# Side-chain chemistry at a nanobody interface with ribosomal protein bL21

A surface built from β-strands and short loops poses a mixed chemical problem. Its oily side chains favor burial, while its polar groups pay for leaving water unless they find new hydrogen-bond partners. Here that surface belongs to large ribosomal subunit protein bL21 from Bacteroidota, and the binder is a nanobody of 116 residues.

Target sequence: MFAIVDIAGQQFKVKQNDSLFVHRLQGNPGDSVQPKVLMTSNGGSLNMNGSVQAEIMEHLQGDKVITFHKKRRKGYTKKIGHREALTKIRITSLA

Starting nanobody: QVQLQESGGGLVQAGGSLRLSCAASGNTFSILLMGWYRQAPGKEREFVAGIVDTETVYADSVKGRFTISRDNAKNTVYLQMNSLKPEDTAVYYCAAVLRYETELYWGQGTQVTVSS

The predicted pose of the binder on its target:
């Protein structure tokens, strides 16, 4: 059984007990969230009335690809980090 | 990797019909499900129809008017859209759900415009 959910503008395929990193959500570790369910598949039976429960595990900052300025290639390396705010969630139930 | 190529979009008058196609290439044996989503200007992307093997599901707004089907020999899914209405105007995206990935794979989209 899996569901297709929309979380913070991205769509994911999830199963019970999956953990995934999504764009930062409001809330604290331990809080429950209910992602928007686009569809579910249960043994080949598809429907749009399913529900998904997830738990916020932690918030974190991810490092993104660092883009170097190319004005001067020798001796001048500048790291421009994109701090992507992420939330780790765990799928606690699927129905 | 999977590549999705949509086709069949265009301009059609209300009450008309249009057939969208989505051909999948690359690592197609990893595909669990294919489907169609749409996004109208200023709205969130919404699910339209999906197919797994022979099982199909439709959004209520298109049920009875749209039919999803697939041709496994061509790794292609189709969306037959009948009785089109102006509210069906959107960019239609083909999507694939892959066995070992959590993110969906998307085509580039094809515009469907229904005029009254």
């Amino acid at each position: 059984m899996f569901a297709i959910v929309d979380i913070a503008g991205q769509q994911f395929k999830v199963k019970q007990n999956d953990s995934l990193f999504v764009h930062r959500l409001q809330g604290n570790p331990g809080d429950s969230v209910q992602p928007k369910v686009l569809m579910t598949s249960n043994g080949g039976s598809l429907n749009m009335n399913g529900s998904v429960q997830a738990e916020i595990m932690e918030h974190l900052q991810g490092d993104k690809v660092i883009t170097f300025h190319k004005k001067r290639r020798k001796g001048y390396t500048k790291k421009i980090g994109h701090r992507e705010a992420l939330t780790k969630i765990r799928i606690t139930s699927l129905a | 990797q999977v590549q999705l190529q949509e086709s069949g979009g265009g301009l059609v008058q209300a009450g008309g019909s249009l057939r969208l196609s989505c051909a999948a290439s690359g690592n197609t044996f990893s595909i669990l499900l294919m489907g169609w989503y749409r996004q109208a200007p200023g709205k969130e992307r919404e699910f339209v129809a999906g197919i797994v093997d022979t099982e199909t599901v439709y959004a209520d707004s298109v049920k009875g008017r749209f039919t999803i089907s697939r041709d496994n020999a061509k790794n292609t899914v189709y969306l037959q859209m009948n009785s089109l209405k102006p509210e069906d105007t959107a960019v239609y995206y083909c999507a694939a759900v892959l066995r070992y990935e959590t993110e969906l794979y998307w085509g580039q989209g094809t515009q469907v415009t229904v005029s009254s």

All structures are predicted, and each effect comes from comparing computed interfaces, with nothing measured. Numbering runs sequentially along each chain, without an antibody scheme. Substitutions are always in the binder, and each mutant is built on the running best and compared with it. The first running best is the starting nanobody, which has no reliable placement on the target.

## 1. L33->F/V57->I

With L33->F in CDR1 and V57->I in CDR2, the modelled interaction stays about the same. Both substitutions enlarge a hydrophobic side chain, but the binder's position remains uncertain, so no contacts can be assigned. Neither is kept.

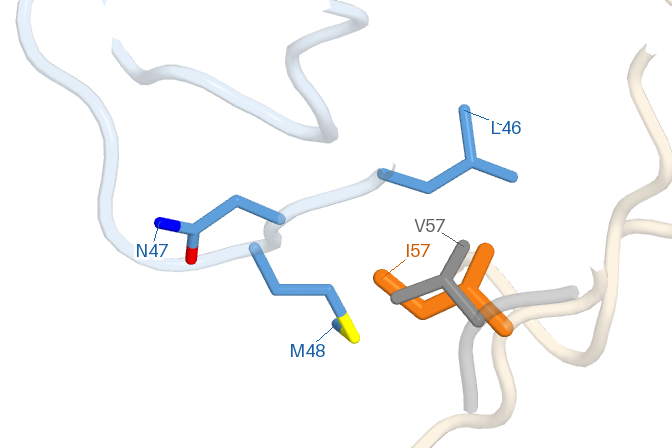
V57->I near target L46, N47 and M48, with the old side chain gray, the new one orange and target residues blue. Each close-up shows one of several predicted models, with close polar atoms joined by dashes; the discussion ignores those that don't recur across predictions.

## 2. V57->I

On its own, V57->I also leaves the modelled interaction essentially unchanged. One extra carbon does not settle the binder into a definite orientation, and valine stays.

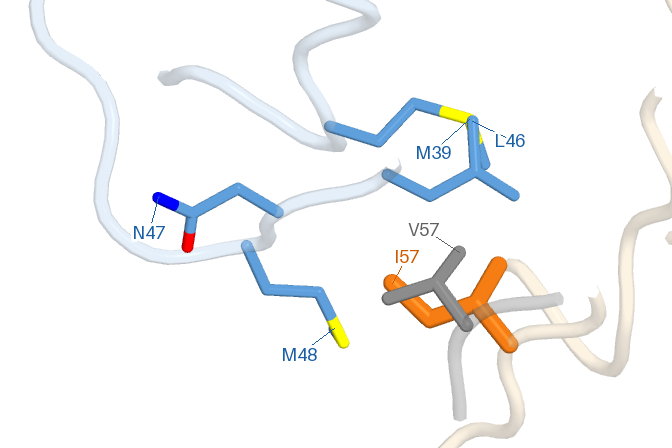
V57->I with target M39, L46, N47 and M48.

## 3. L33->I/E101->Y

Pairing L33->I with E101->Y in CDR3 makes little difference to the modelled interaction. Leucine becomes its isomer and an acid becomes an aromatic ring, yet the docking is still unresolved. The starting design remains the running best.

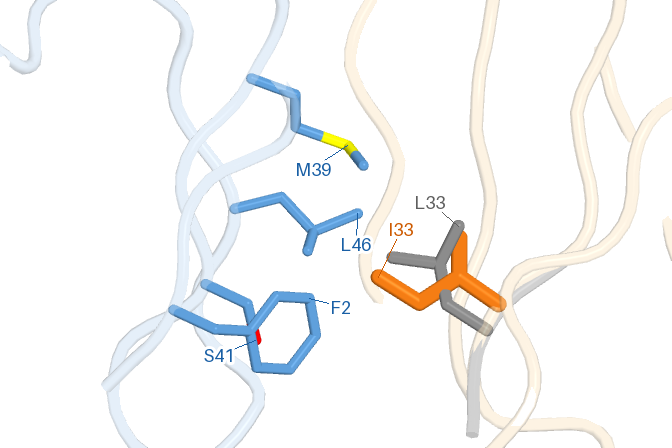
L33->I with target F2, M39, S41 and L46.

## 4. V52->I/L104->M

V52->I in CDR2 and L104->M in CDR3 leave the modelled interaction where it was. Each exchanges one nonpolar side chain for another, no dependable arrangement emerges, and both are dropped.

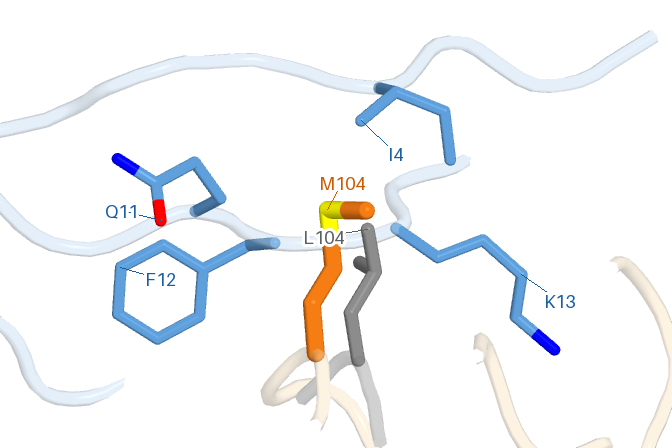
L104->M with target I4, Q11, F12 and K13.

## 5. G50->R/L104->K

With G50->R in CDR2 and L104->K, the modelled interaction gets weaker. The pair adds two long, positively charged side chains, but neither complex is placed reliably enough to reveal a cause. The mutant is discarded.

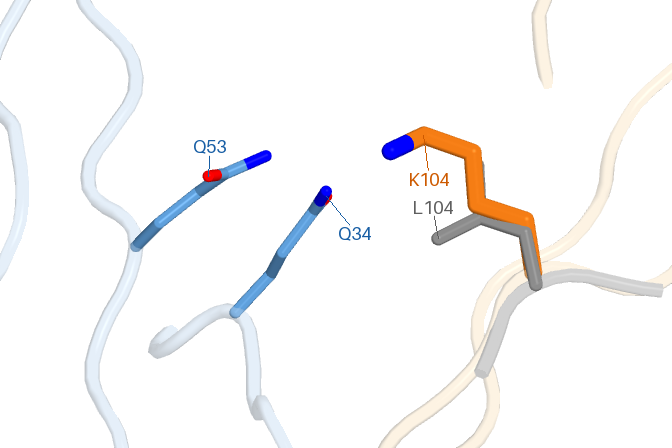
L104->K with target Q34 and Q53, the old binder overlaid on the new pose.

## 6. V52->E/E101->S

V52->E/E101->S makes the modelled interaction stronger, and a well-defined complex appears. Binder E52 hydrogen-bonds to target S41 and lies against target L46. Glutamate plausibly suits this spot because its carboxylate can accept a bond from a hydroxyl while its methylenes cover a leucine. In CDR3, the backbone of S101 bonds to target K13.

The two substitutions arrive together, so neither can claim the gain alone. This mutant becomes the running best.

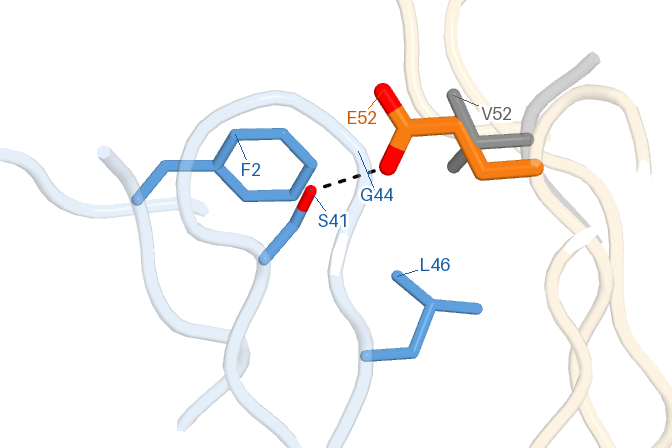
V52->E with target F2, S41, G44 and L46.

## 7. D53->G/R99->E

The modelled interaction gets stronger with D53->G in CDR2 and R99->E in CDR3. The contacts do not explain why. Position 53 has no lasting target contact in either form, position 99 keeps its backbone bond to target K13, and binder framework residue Y37 loses contact with target L38.

An acid may be a better neighbor for K13 than arginine is, or glycine may relax CDR2, but both ideas are inferences. The pair is carried forward.

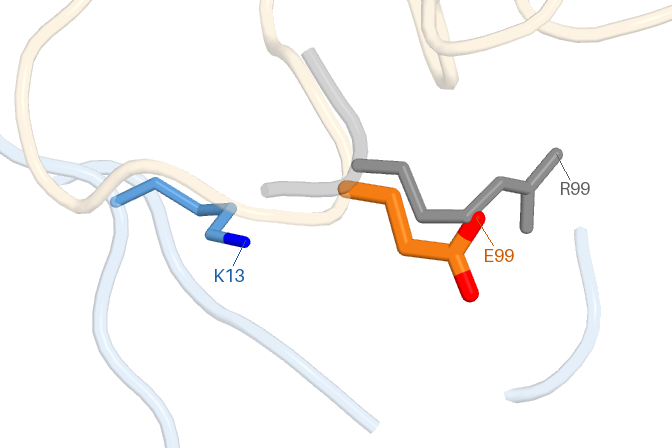
R99->E beside target K13.

## 8. E55->S

E55->S in CDR2 makes the modelled interaction much stronger. The glutamate only rests against target L46, whereas serine keeps that contact and adds a hydrogen bond to the L46 backbone. Binder E52 also gains contact with target G44, although binder L104 loses its contact with target I4.

A short hydroxyl side chain can bond to a main chain at close range, with no charge to desolvate. That probably accounts for the gain, and the mutant takes over as the running best.

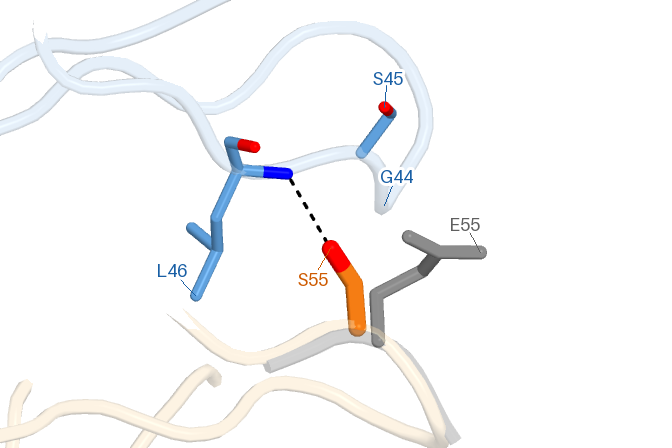
E55->S with target G44, S45 and L46.

## 9. Y58->L

After Y58->L in CDR2, the modelled interaction holds roughly steady. Tyrosine and leucine both just graze target M48, suggesting that the ring contributes little at this edge of the interface. Y58 is retained.

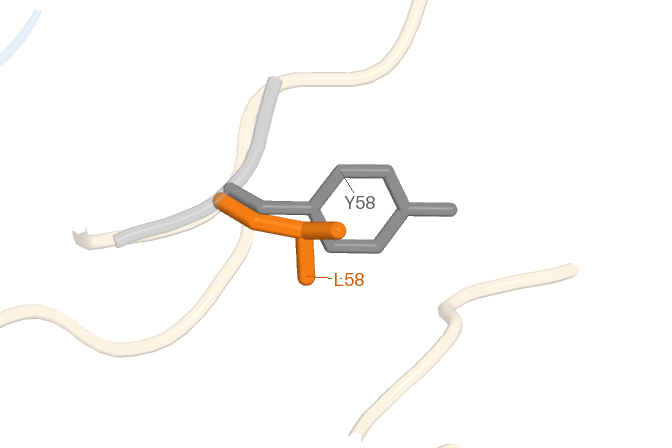
Y58->L, with no target residue near enough to draw.

## 10. L104->A

Trimming CDR3 with L104->A makes the modelled interaction much weaker. Leucine nestles against target Q11 and F12, while alanine only brushes Q11 and no longer reaches F12. A new bond from binder S55 to the target G44 backbone does not compensate. The likely cost is lost hydrophobic burial, and L104 stays.

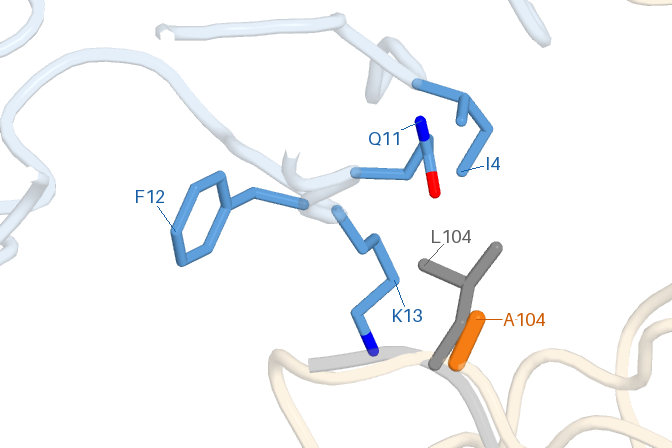
L104->A with target I4, Q11, F12 and K13.

## 11. E52->K/E103->P

Combining E52->K with E103->P in CDR3 leaves the modelled interaction far weaker. Binder K52 still bonds to target S41 and covers L46, and it trades contact with G44 for a bond to the G43 backbone. Binder E103 lies firmly against target F12, but proline only skims F12 and Q11. Binder T102 gains contact with F12, and L104 with target I4, without rescuing the mutant.

Proline restricts the backbone and may distort CDR3, although the charge reversal at 52 could also be responsible. Both substitutions are rejected.

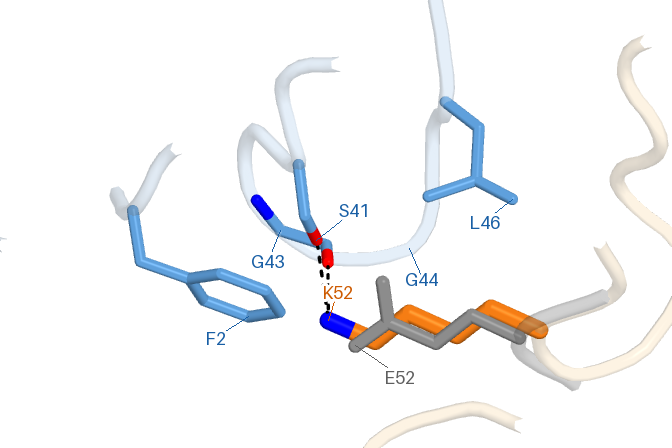
E52->K with target F2, S41, G43, G44 and L46.

## 12. T102->D/L104->T

The modelled interaction gets much weaker with T102->D/L104->T, both in CDR3, and the binder loses its reliable placement. In the running best, T102 makes a main-chain-to-main-chain hydrogen bond with target K13, and L104 covers target Q11 and F12.

A smaller, more polar residue at 104 would be expected to hurt, given the alanine result, but the aspartate's share cannot be separated. Neither is kept.

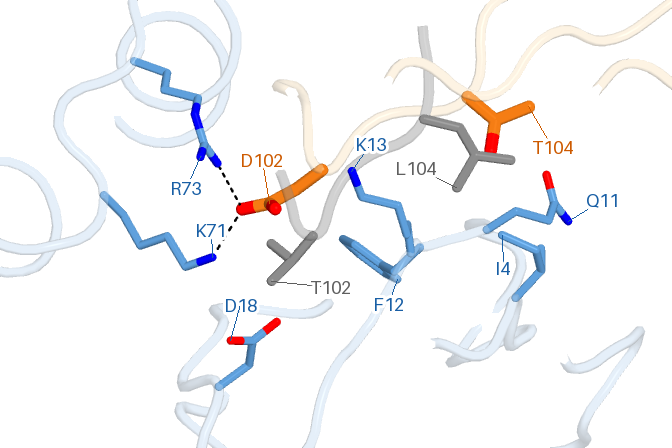
T102->D/L104->T with target I4, Q11, F12, K13, D18, K71 and R73.

## 13. S55->T

S55->T adds just one methyl group, and the modelled interaction becomes far weaker. Threonine still touches target L46, but its hydrogen bond goes to the backbone of G44 in place of L46. Binder V57 loses contact with target M39, while L104 picks up target I4.

The branched side chain seems to shift how CDR2 sits, so having a hydroxyl is not enough. Serine stays.

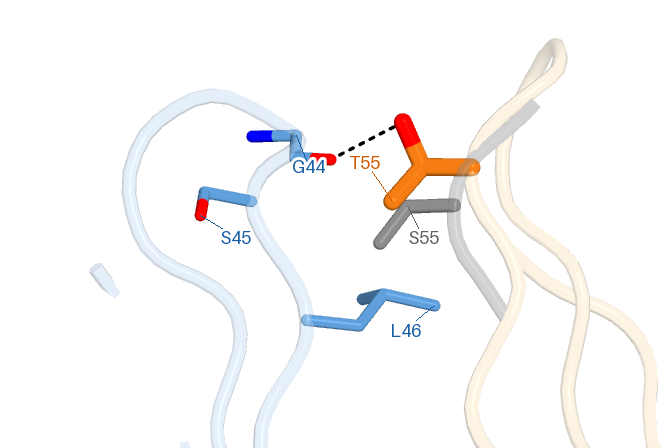
S55->T with target G44, S45 and L46.

## 14. Y58->K/L98->T

Y58->K, together with L98->T in CDR3, has no appreciable effect on the modelled interaction. Lysine at 58 grazes target M48 as tyrosine does. Position 98 goes from a glancing contact with target K13 to a bond made through the binder's backbone, showing that an extra hydrogen bond need not bring a net gain. The running best is unchanged.

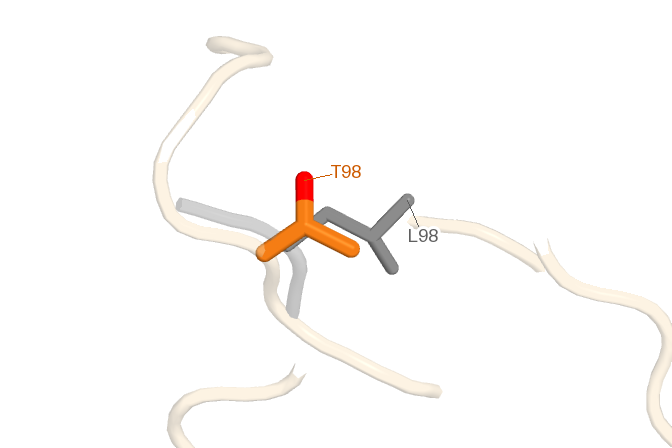
L98->T, with no target residue within drawing range.

## 15. S55->E/S101->E

Restoring two original glutamates, S55->E/S101->E, makes the modelled interaction much weaker. Binder E55 lies against target G44 and L46 but lacks the bond to the L46 backbone. Binder E52 loses target G44 and V57 loses target M39, while L104 gains target I4 and K13. Position 101 keeps its backbone bond to K13.

Since mutant 8 isolates the advantage of serine over glutamate at 55, that reversal probably explains much of the loss. The mutant is set aside.

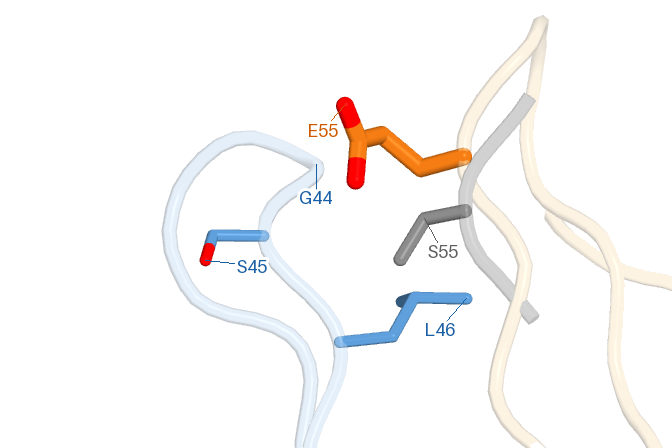
S55->E with target G44, S45 and L46.

## 16. S101->A

With S101->A, the modelled interaction is about as strong as before. The bond to target K13 comes from the binder's main chain, so it survives removal of the hydroxyl. Serine is retained, though its hydroxyl appears dispensable.

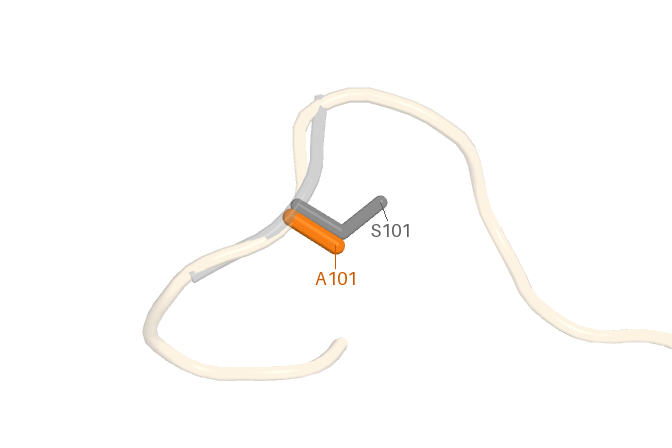
S101->A, with no target residue close enough to show.

## What the predictions favor

The best design overall is mutant 8, carrying V52->E/D53->G/E55->S/R99->E/E101->S. Its interface is confidently predicted, and its modelled interaction is much stronger than that of the starting nanobody.

Final nanobody: QVQLQESGGGLVQAGGSLRLSCAASGNTFSILLMGWYRQAPGKEREFVAGIEGTSTVYADSVKGRFTISRDNAKNTVYLQMNSLKPEDTAVYYCAAVLEYSTELYWGQGTQVTVSS

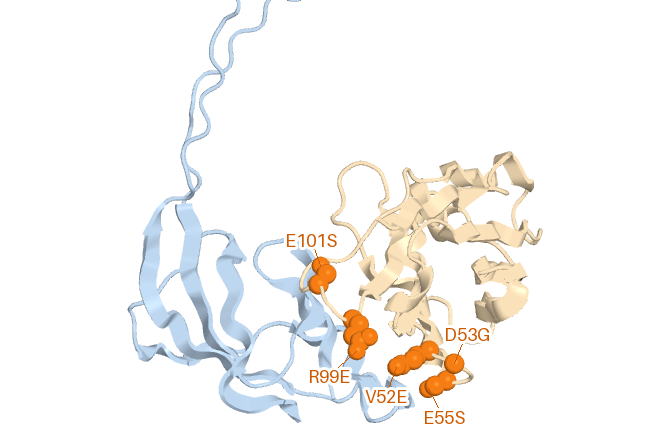
The final complex, with the target pale blue, the binder pale orange and side chains that differ from the start as orange spheres.

Around target S41, G44 and L46, the predictions favor a closely fitted CDR2. Binder position 55 does best with serine, small enough to bond to the L46 backbone. Glutamate at 52 bonds to S41, though it is never tested alone. Nearby, binder L32, L33, F47 and V57 give hydrophobic cover to target F2, M39 and M48.

Along target Q11 to K13, the predictions favor a sizeable hydrophobic side chain at binder 104, where leucine covers Q11 and F12. Binder E103 also lies against F12, and framework R45 and W106 meet Q11. Binder 99, 101 and 102 hold K13 through their backbones, so loop shape probably matters here. Position 101 accepts serine or alanine, and peripheral position 58 tolerates varied chemistry.

The changes to avoid are branching or a long acid at 55, shrinking 104, and the pairs E52->K/E103->P and T102->D/L104->T, all of which greatly weaken the predicted interaction.